# Shaping a nanobody against a bacterial aminopeptidase

A glutamate at the end of a helix marks this site on an aminopeptidase from Gammaproteobacteria. The starting nanobody gathers its CDR2 loop around it with hydrogen bonds, while CDR1 and CDR3 lie against neighbouring helical surface. Every structure and binding outcome here is computed, and none is measured.

Target sequence: MRKDKQKVIGEPMSDEQVAAFLNARPYADESVEQHILTRAYRGLRIEDFERFLVMFKAEGYDLNATDREGKTFLDTVRQHSRGEEYVAALEAAGAR

Starting nanobody: EVQLVESGGGLVQAGGSLRLSCAASGRTSLILAMGWFRQAPGKERTFVARIGRNSGITYYADSVKGRFTISRDNAKNTVYLQMNSLKPEDTAIYYCAAGVLVSGRTLETYWGQGTQVTVSS

Folding the sequences together gives this model.
């Protein structure tokens, strides 16, 4: 699967529309956080992603939850060629 | 624009149980978490328990772990605090709290008026 960030184009989302990304659930994934973060990263422009991160943390999710390989979501995004703004947003929210 | 109403407080003997309820009304669609704080006479308000509205992830103060359980009913916009094995040290006013997104990135805490819990020895 390609890990590069695709540009998201469209109008700014409402708070309710951004919050809907918190409803994503994996079928068999051991990390709900990784699943939700991946969907938000792929689906939200940077400004809405920053808003999403506030909501994600307020729900009590662990921004530093790891996948099966022991990688945080920030580790994954750092490998992407167009993810720089999202790396900055994740770091500002407390990701490592 | 969010209102919180607690109920379920009262007088109980040590070792007993109580169940607190907190119903939220108003603009509840952006409540992200709800929880409980308590304030004993002459003390500061302290954290008891919190639950994420959509996540269901719970956090507890160390002093109540294993004795208190927070739960939610999202259809009723209500959270509950089941308090078991109560001790005189649990005597306090219990306040419901909600974390609400009031603009894209700003969280505010809304408070109920509190319900008294008194645990007699």
């Amino acid at each position: 699967m390609r890990k590069d960030k695709q540009k998201v184009i469209g109008e700014p989302m409402s708070d309710e529309q951004v919050a809907a990304f918190l409803n994503a659930r994996p079928y068999a994934d051991e990390s709900v956080e990784q699943h939700i973060l991946t969907r938000a990263y792929r689906g939200l422009r940077i400004e809405d992603f920053e808003r999403f991160l506030v909501m994600f943390k307020a729900e009590g999710y662990d921004l530093n939850a790891t996948d099966r390989e022991g990688k945080t979501f920030l580790d994954t995004v750092r490998q992407h060629s167009r993810g720089e703004e999202y790396v900055a947003a994740l770091e500002a929210a407390g990701a490592r | 624009e969010v209102q919180l109403v607690e109920s379920g407080g009262g007088l109980v003997q040590a070792g007993g149980s109580l169940r607190l309820s907190c119903a939220a009304s108003g603009r509840t669609s952006l409540i992200l978490a709800m929880g409980w704080f308590r304030q004993a006479p002459g003390k500061e308000r302290t954290f008891v328990a919190r639950i994420g509205r959509n996540s269901g992830i719970t956090y507890y103060a160390d002093s109540v772990k294993g004795r208190f359980t927070i739960s939610r009913d999202n259809a009723k916009n209500t959270v509950y605090l089941q308090m078991n094995s109560l001790k005189p040290e649990d005597t306090a006013i219990y306040y419901c709290a909600a974390g609400v997104l009031v603009s894209g990135r700003t969280l505010e805490t809304y408070w109920g008026q509190g319900t008294q819990v008194t645990v007699s020895s």

That glutamate is target E59. Numbering runs sequentially along each chain, without an antibody scheme. Target residues are labelled as such, and all others belong to the binder.

## The helical face and the glutamate

What does L32F/R105L do to the starting design?

Result: Predicted affinity is higher, and both edits are kept. L32 rests on target M55 and A58, whereas the larger F32 reaches target A19, L22, M55 and E59, probably filling this mostly nonpolar patch better. L105 gives up arginine's salt bridge to target E50 but still lies against target E50, R51 and V54. Either edit could supply the gain.

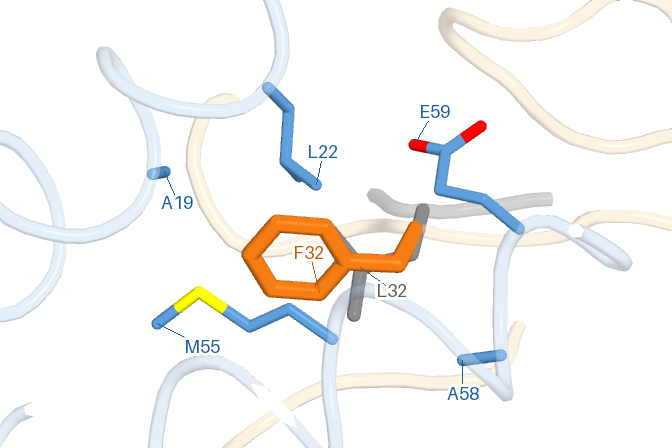
L32F, with the old side chain gray, the new one orange, and target A19, L22, M55, A58 and E59 blue. Dashes in these pictures mark polar contacts in a single prediction; some don't hold up in repeat predictions, and the text doesn't count them.

How does N54R/I57K in CDR2 fare?

Result: The modelled interaction gets stronger, making this the best design so far. R54 replaces a hydrogen bond to target E59 with a salt bridge and leans on target L22. K57 stays against target Y61 and pairs with target E33. Both new positive charges find acidic partners, a plausible source of the improvement.

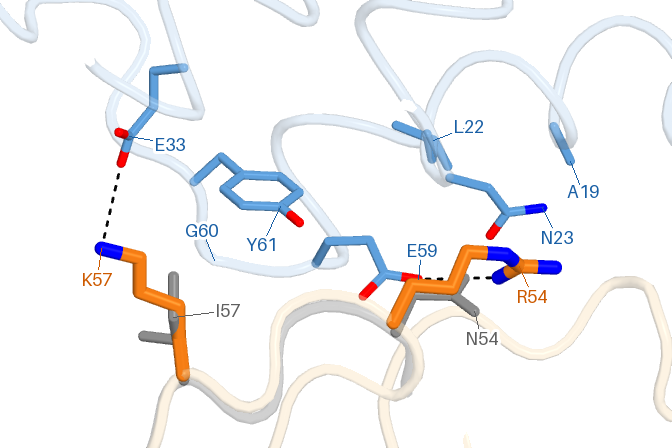
N54R/I57K beside target L22, E33, E59 and Y61.

## CDR1 and the surrounding contacts

What happens with L30I/A33R?

Result: Predicted affinity is about the same, and neither edit is kept. I30 largely withdraws from target D15 and E16, while R33 reaches target A58, which alanine only grazes. F32 loses its own contact there, so gains and losses may cancel.

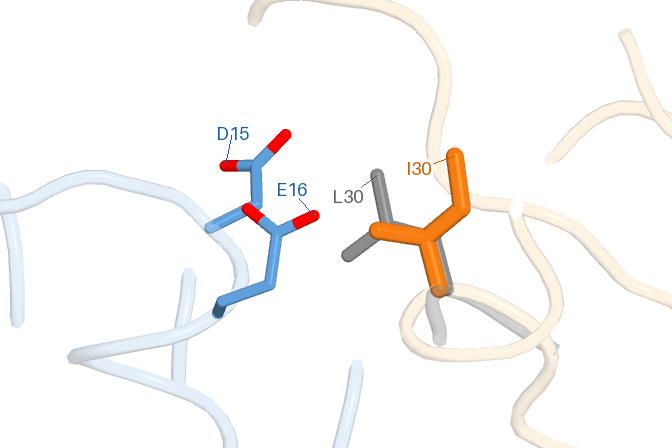
L30I beside target D15 and E16.

What follows from F32T/L105I?

Result: This candidate is predicted to bind far more weakly and is dropped. Small, polar T32 retains target M55 and A58 but loses target A19, L22 and E59, and the hydrogen bond from S29 to target E16 disappears. Since I105 keeps leucine's partners, the missing ring is the likelier cause.

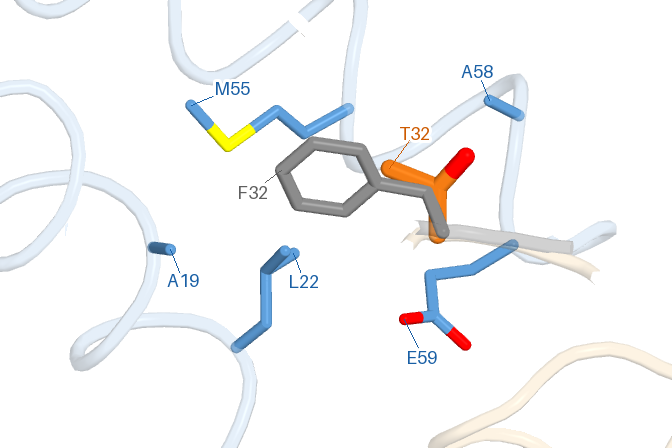
F32T among target A19, L22, M55, A58 and E59.

Does R27I/Y59F change the prediction?

Result: The modelled interaction is essentially unchanged, so the best design so far stands. I27 loses the salt bridge to target E16. F59 still covers target G60 but lacks the hydroxyl that bonds to its backbone. Neither polar contact appears essential.

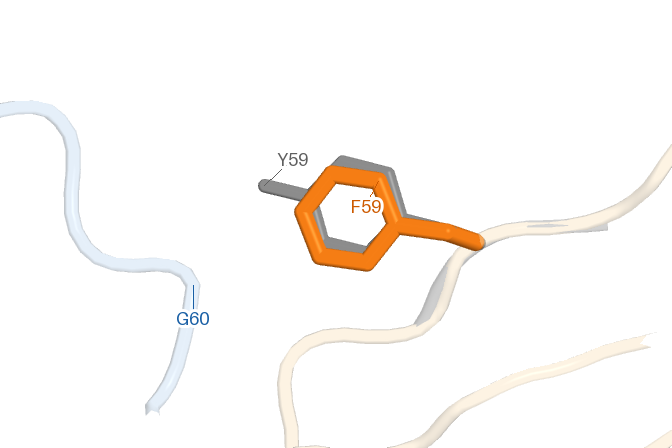
Y59F next to target G60.

How does the site respond to L30R/L105E?

Result: Predicted affinity is much lower, and the pair is discarded. R30 trades packing against target D15 and E16 for a salt bridge to the former, and S29 loses its hydrogen bond. E105 keeps leucine's contacts but brings a negative charge close to target E50, so repulsion probably contributes.

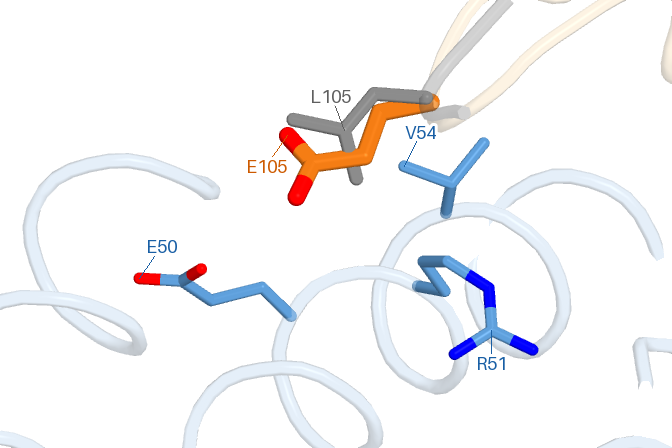
L105E facing target E50, R51 and V54.

## The helix end and the acidic edge

What is the effect of G52Y/L101T?

Result: The candidate is far inferior by the score and is set aside. G52 normally just brushes target E59, and L101 rests on target D15. The edited nanobody cannot be placed reliably on the target, so there are no new contacts to explain the loss.

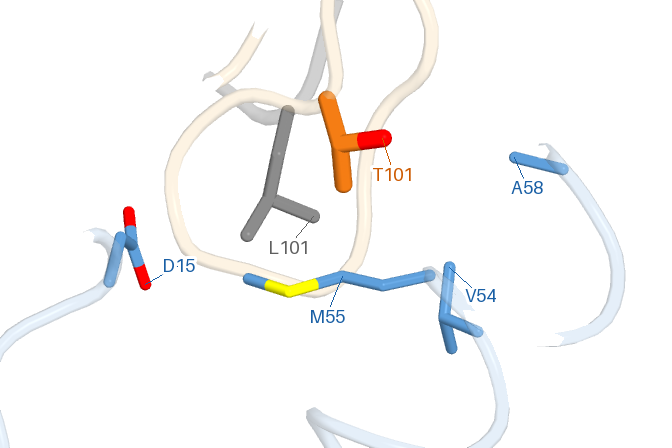
L101T with target D15, V54, M55 and A58.

What about the neighbouring edits S29K/L30Y?

Result: Together they are expected to hurt, and they are not adopted. K29 turns serine's hydrogen bond with target E16 into a salt bridge. Y30 keeps target D15 but leaves target E16, and R54 loses its backbone hydrogen bond to target R25. The new charge pair apparently cannot offset the disturbance from bulkier side chains.

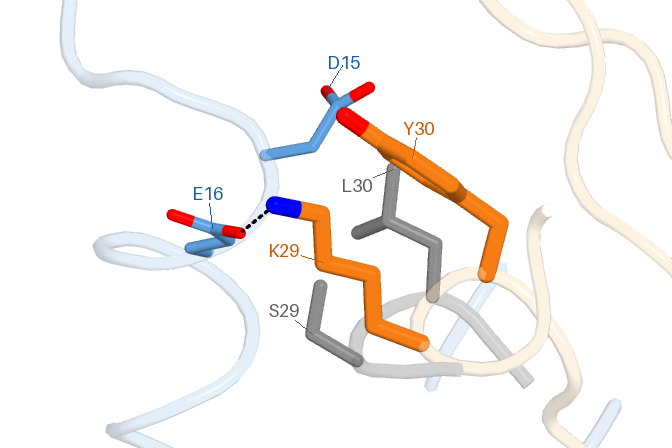
S29K/L30Y beside target D15 and E16.

How does F32L/R53L compare?

Result: The modelled interaction gets weaker, and the candidate is dropped. Back at leucine, position 32 touches only target M55 and A58, while K57 slips off target Y61. L53 preserves the hydrogen bond to target E59, which uses its backbone. That points more toward loss of the ring than loss of arginine.

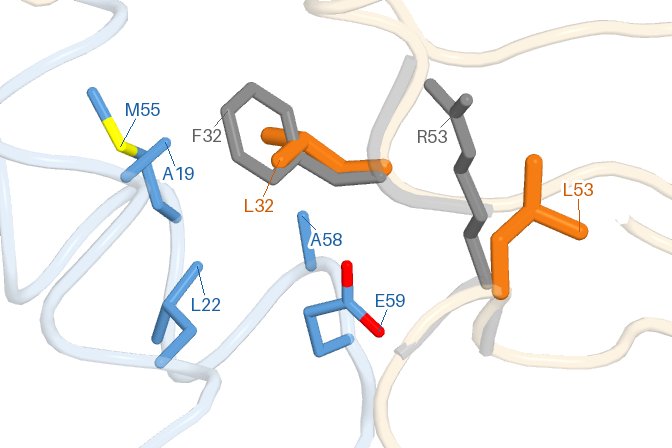
F32L/R53L near target A19, L22, M55, A58 and E59.

What does L101T/G104V do in CDR3?

Result: Binding is predicted to be much weaker, so neither edit stays. The shorter T101 scarcely reaches target D15, and S29 loses its bond to target E16. V104 gains contact with target R51, but replacing a flexible glycine with branched valine may strain the loop. The two effects cannot be separated.

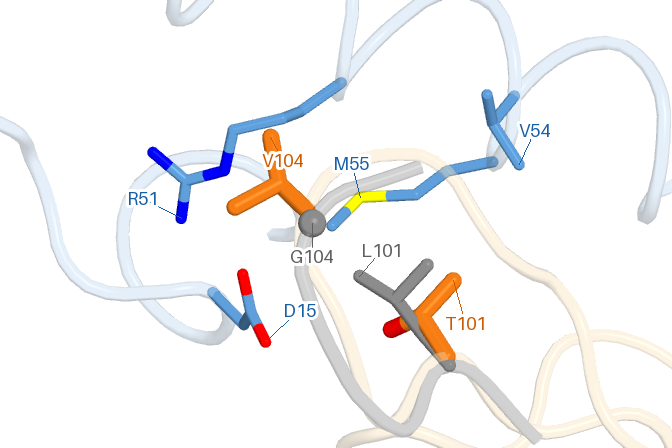
L101T/G104V with target D15, R51, V54 and M55.

What if G52Y/G104Q replaces a glycine in both CDR2 and CDR3?

Result: Predicted affinity falls sharply, and both glycines remain. Y52 presses against target A58, E59 and G60, while Q104 finds no lasting partner. Meanwhile F32 loses packing with target A19, S55 with target E59, and K57 with target Y61. The tyrosine may wedge apart surfaces that already fit.

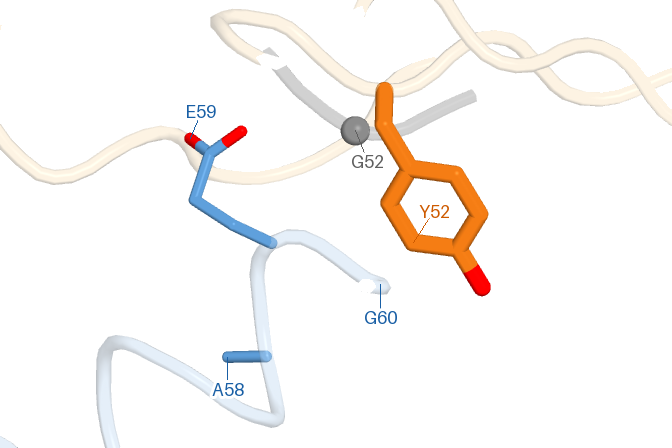
G52Y against target A58, E59 and G60.

## CDR2 and its flanking loops

Where does F32L/R54N leave the design?

Result: Restoring these starting residues is expected to hurt greatly, and the pair is rejected. L32 again loses target A19, L22 and E59. N54 keeps the backbone bonds and packing but offers target E59 a neutral hydrogen bond in place of a salt bridge. The drop exceeds that of F32L/R53L, suggesting that arginine matters more at position 54 than at 53.

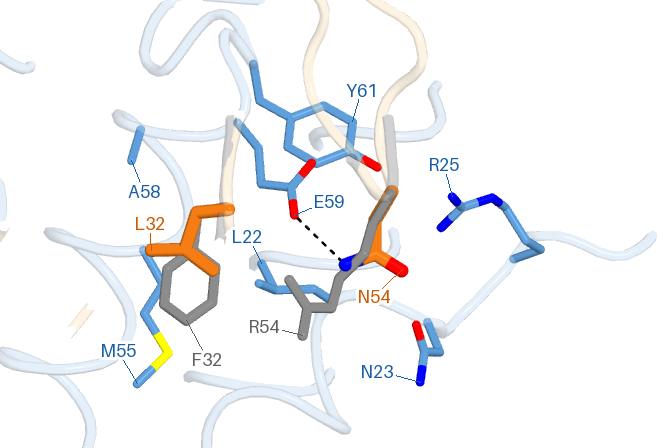
F32L/R54N among target L22, R25, M55, A58 and E59.

What comes of R27L/G52Q?

Result: The modelled interaction gets far weaker, and the edits are discarded. Q52 bonds to the backbone of target A58 and E59, but K57 loses its salt bridge, and F32 and S55 lose some packing. L27 lets go of target E16, a loss tolerated in R27I/Y59F. Crowding at position 52 is therefore the more likely explanation.

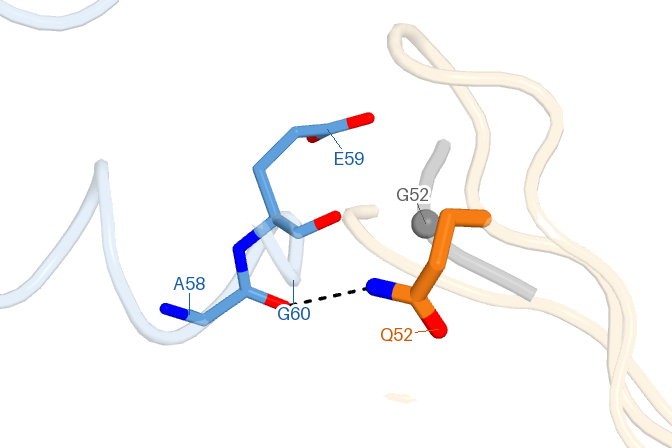
G52Q beside target A58, E59 and G60.

How does K57V/L101K play out?

Result: This candidate is predicted to bind much more weakly and goes no further. V57 loses target E33 and Y61. K101 makes no stable contact, although the leucine it replaces touches acidic target D15. The nanobody also shifts on the target, making the loss hard to assign to either edit.

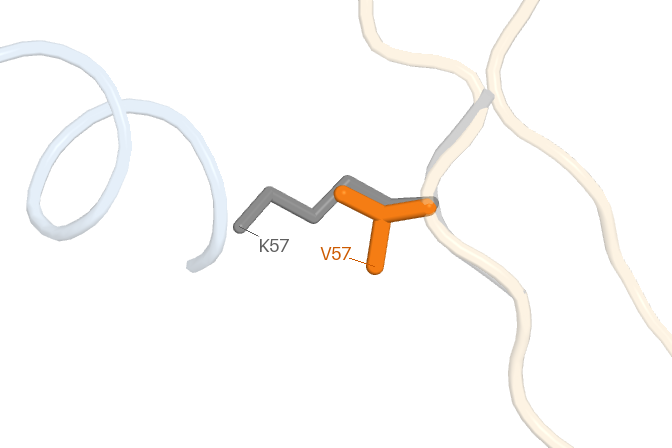
K57V, with the old binder laid onto the new pose and no target residue close enough to draw.

What does A33W/R53L bring?

Result: The candidate is predicted to bind more tightly and becomes the best design so far. W33 lays its broad ring against target A58, which alanine hardly reaches. L53 keeps the backbone bond to target E59, and K57 adds contact with target G60. Extra nonpolar packing is a reasonable explanation, though neither edit is tested alone.

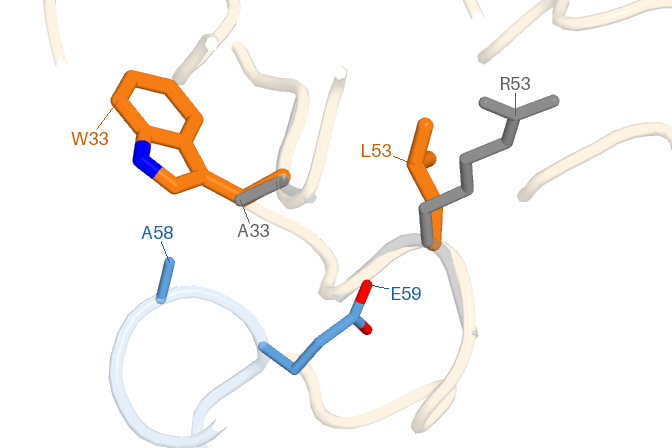
A33W/R53L next to target A58 and E59.

How is K57E/L107Y received?

Result: Predicted affinity is far lower, so the pair is left out. E57 loses target Y61 and faces target E33 with a like charge, probably turning attraction into repulsion. Y107 touches target A58 as leucine does. Elsewhere, S29 parts from target E16 and L105 from target E50.

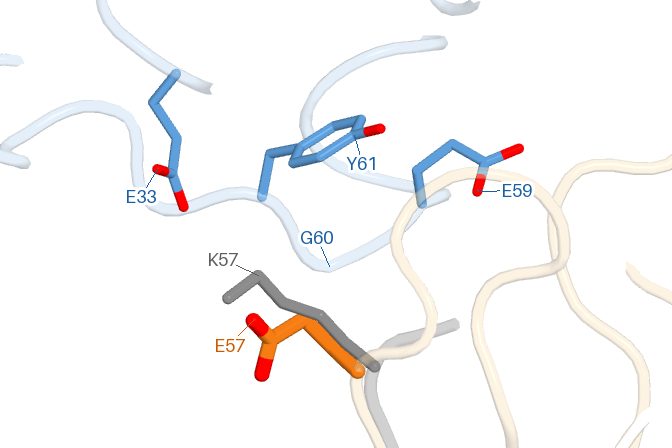
K57E with target E33, E59, G60 and Y61.

## The nonpolar patch beside the glutamate

What changes with R27S/R54W?

Result: The modelled interaction becomes much weaker, and both arginines are retained. S27 loses target E16. W54 spreads over target A19, A20, L22, N23 and E59, but forfeits the salt bridge and the backbone bond to target R25. Since an earlier candidate tolerates losing R27, the likely lesson is that broader packing does not replace the polar contacts of R54.

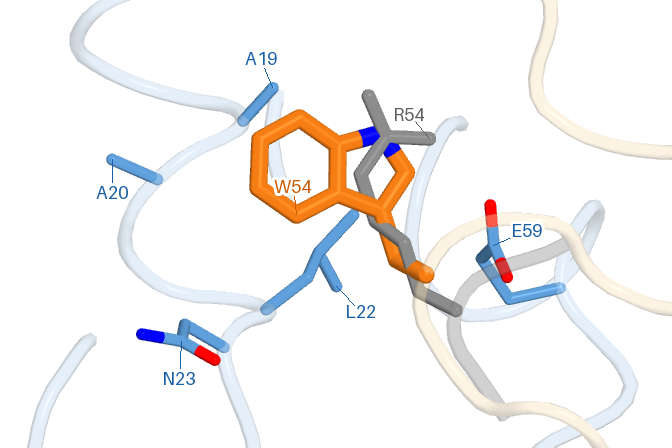
R54W among target A19, A20, L22, N23 and E59.

What is predicted for F32H/G104S?

Result: The candidate is inferior by the score and is not kept. H32 hydrogen-bonds to target E59 but no longer reaches target A19 and L22. S104 gains contact with target R51, while Y59 loses its packing on target G60. A smaller, more polar ring seems less suited to this patch, although the glycine edit may share the cost.

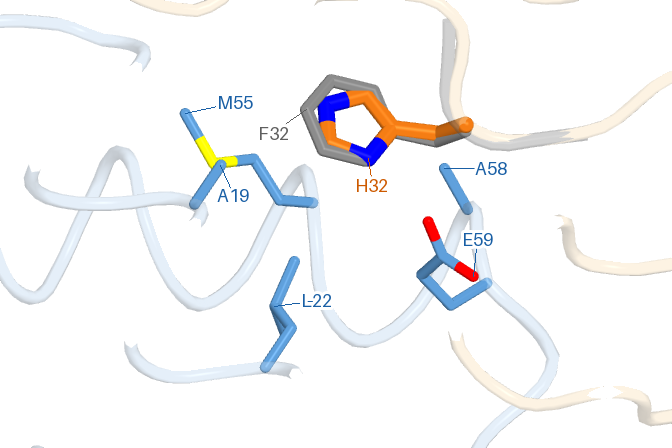
F32H near target A19, L22, M55, A58 and E59.

## The whole interface

The best design overall carries L32F/A33W/R53L/N54R/I57K/R105L. It is predicted to bind far more tightly than the starting nanobody, and its interface is modelled with confidence.

Final nanobody: EVQLVESGGGLVQAGGSLRLSCAASGRTSLIFWMGWFRQAPGKERTFVARIGLRSGKTYYADSVKGRFTISRDNAKNTVYLQMNSLKPEDTAIYYCAAGVLVSGLTLETYWGQGTQVTVSS

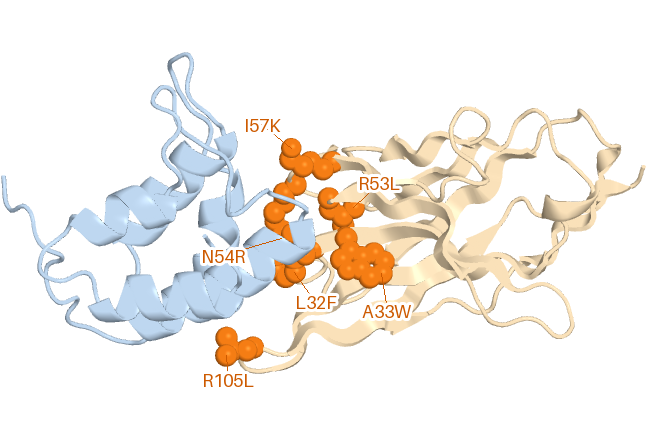
The final complex, with the target pale blue, the binder pale orange, and side chains that differ from the start as orange spheres.

What does this target want from a binder? Because the edits come in pairs, preferences at single positions are inferences. The predictions favor a CDR2 whose backbone holds target E59 through positions 53 to 55, with positive side chains at R54 for target E59 and K57 for target E33. Alongside it they favor aromatic bulk: F32 across target A19, L22 and M55, and W33 on target A58, accompanied by L53. Leucines suit the remaining surface, with L30 and L101 at target D15, L105 along target E50, R51 and V54, and L107 at target A58. The salt bridge of R27 and the hydroxyl of Y59 look more dispensable.

The predictions disfavor acidic side chains at positions 57 and 105, smaller or more polar ones at 32, and replacement of R54 or L101. They also favor leaving G52 and G104 as glycine, since every candidate that enlarges either has lower predicted affinity, even when the new side chain makes contacts of its own.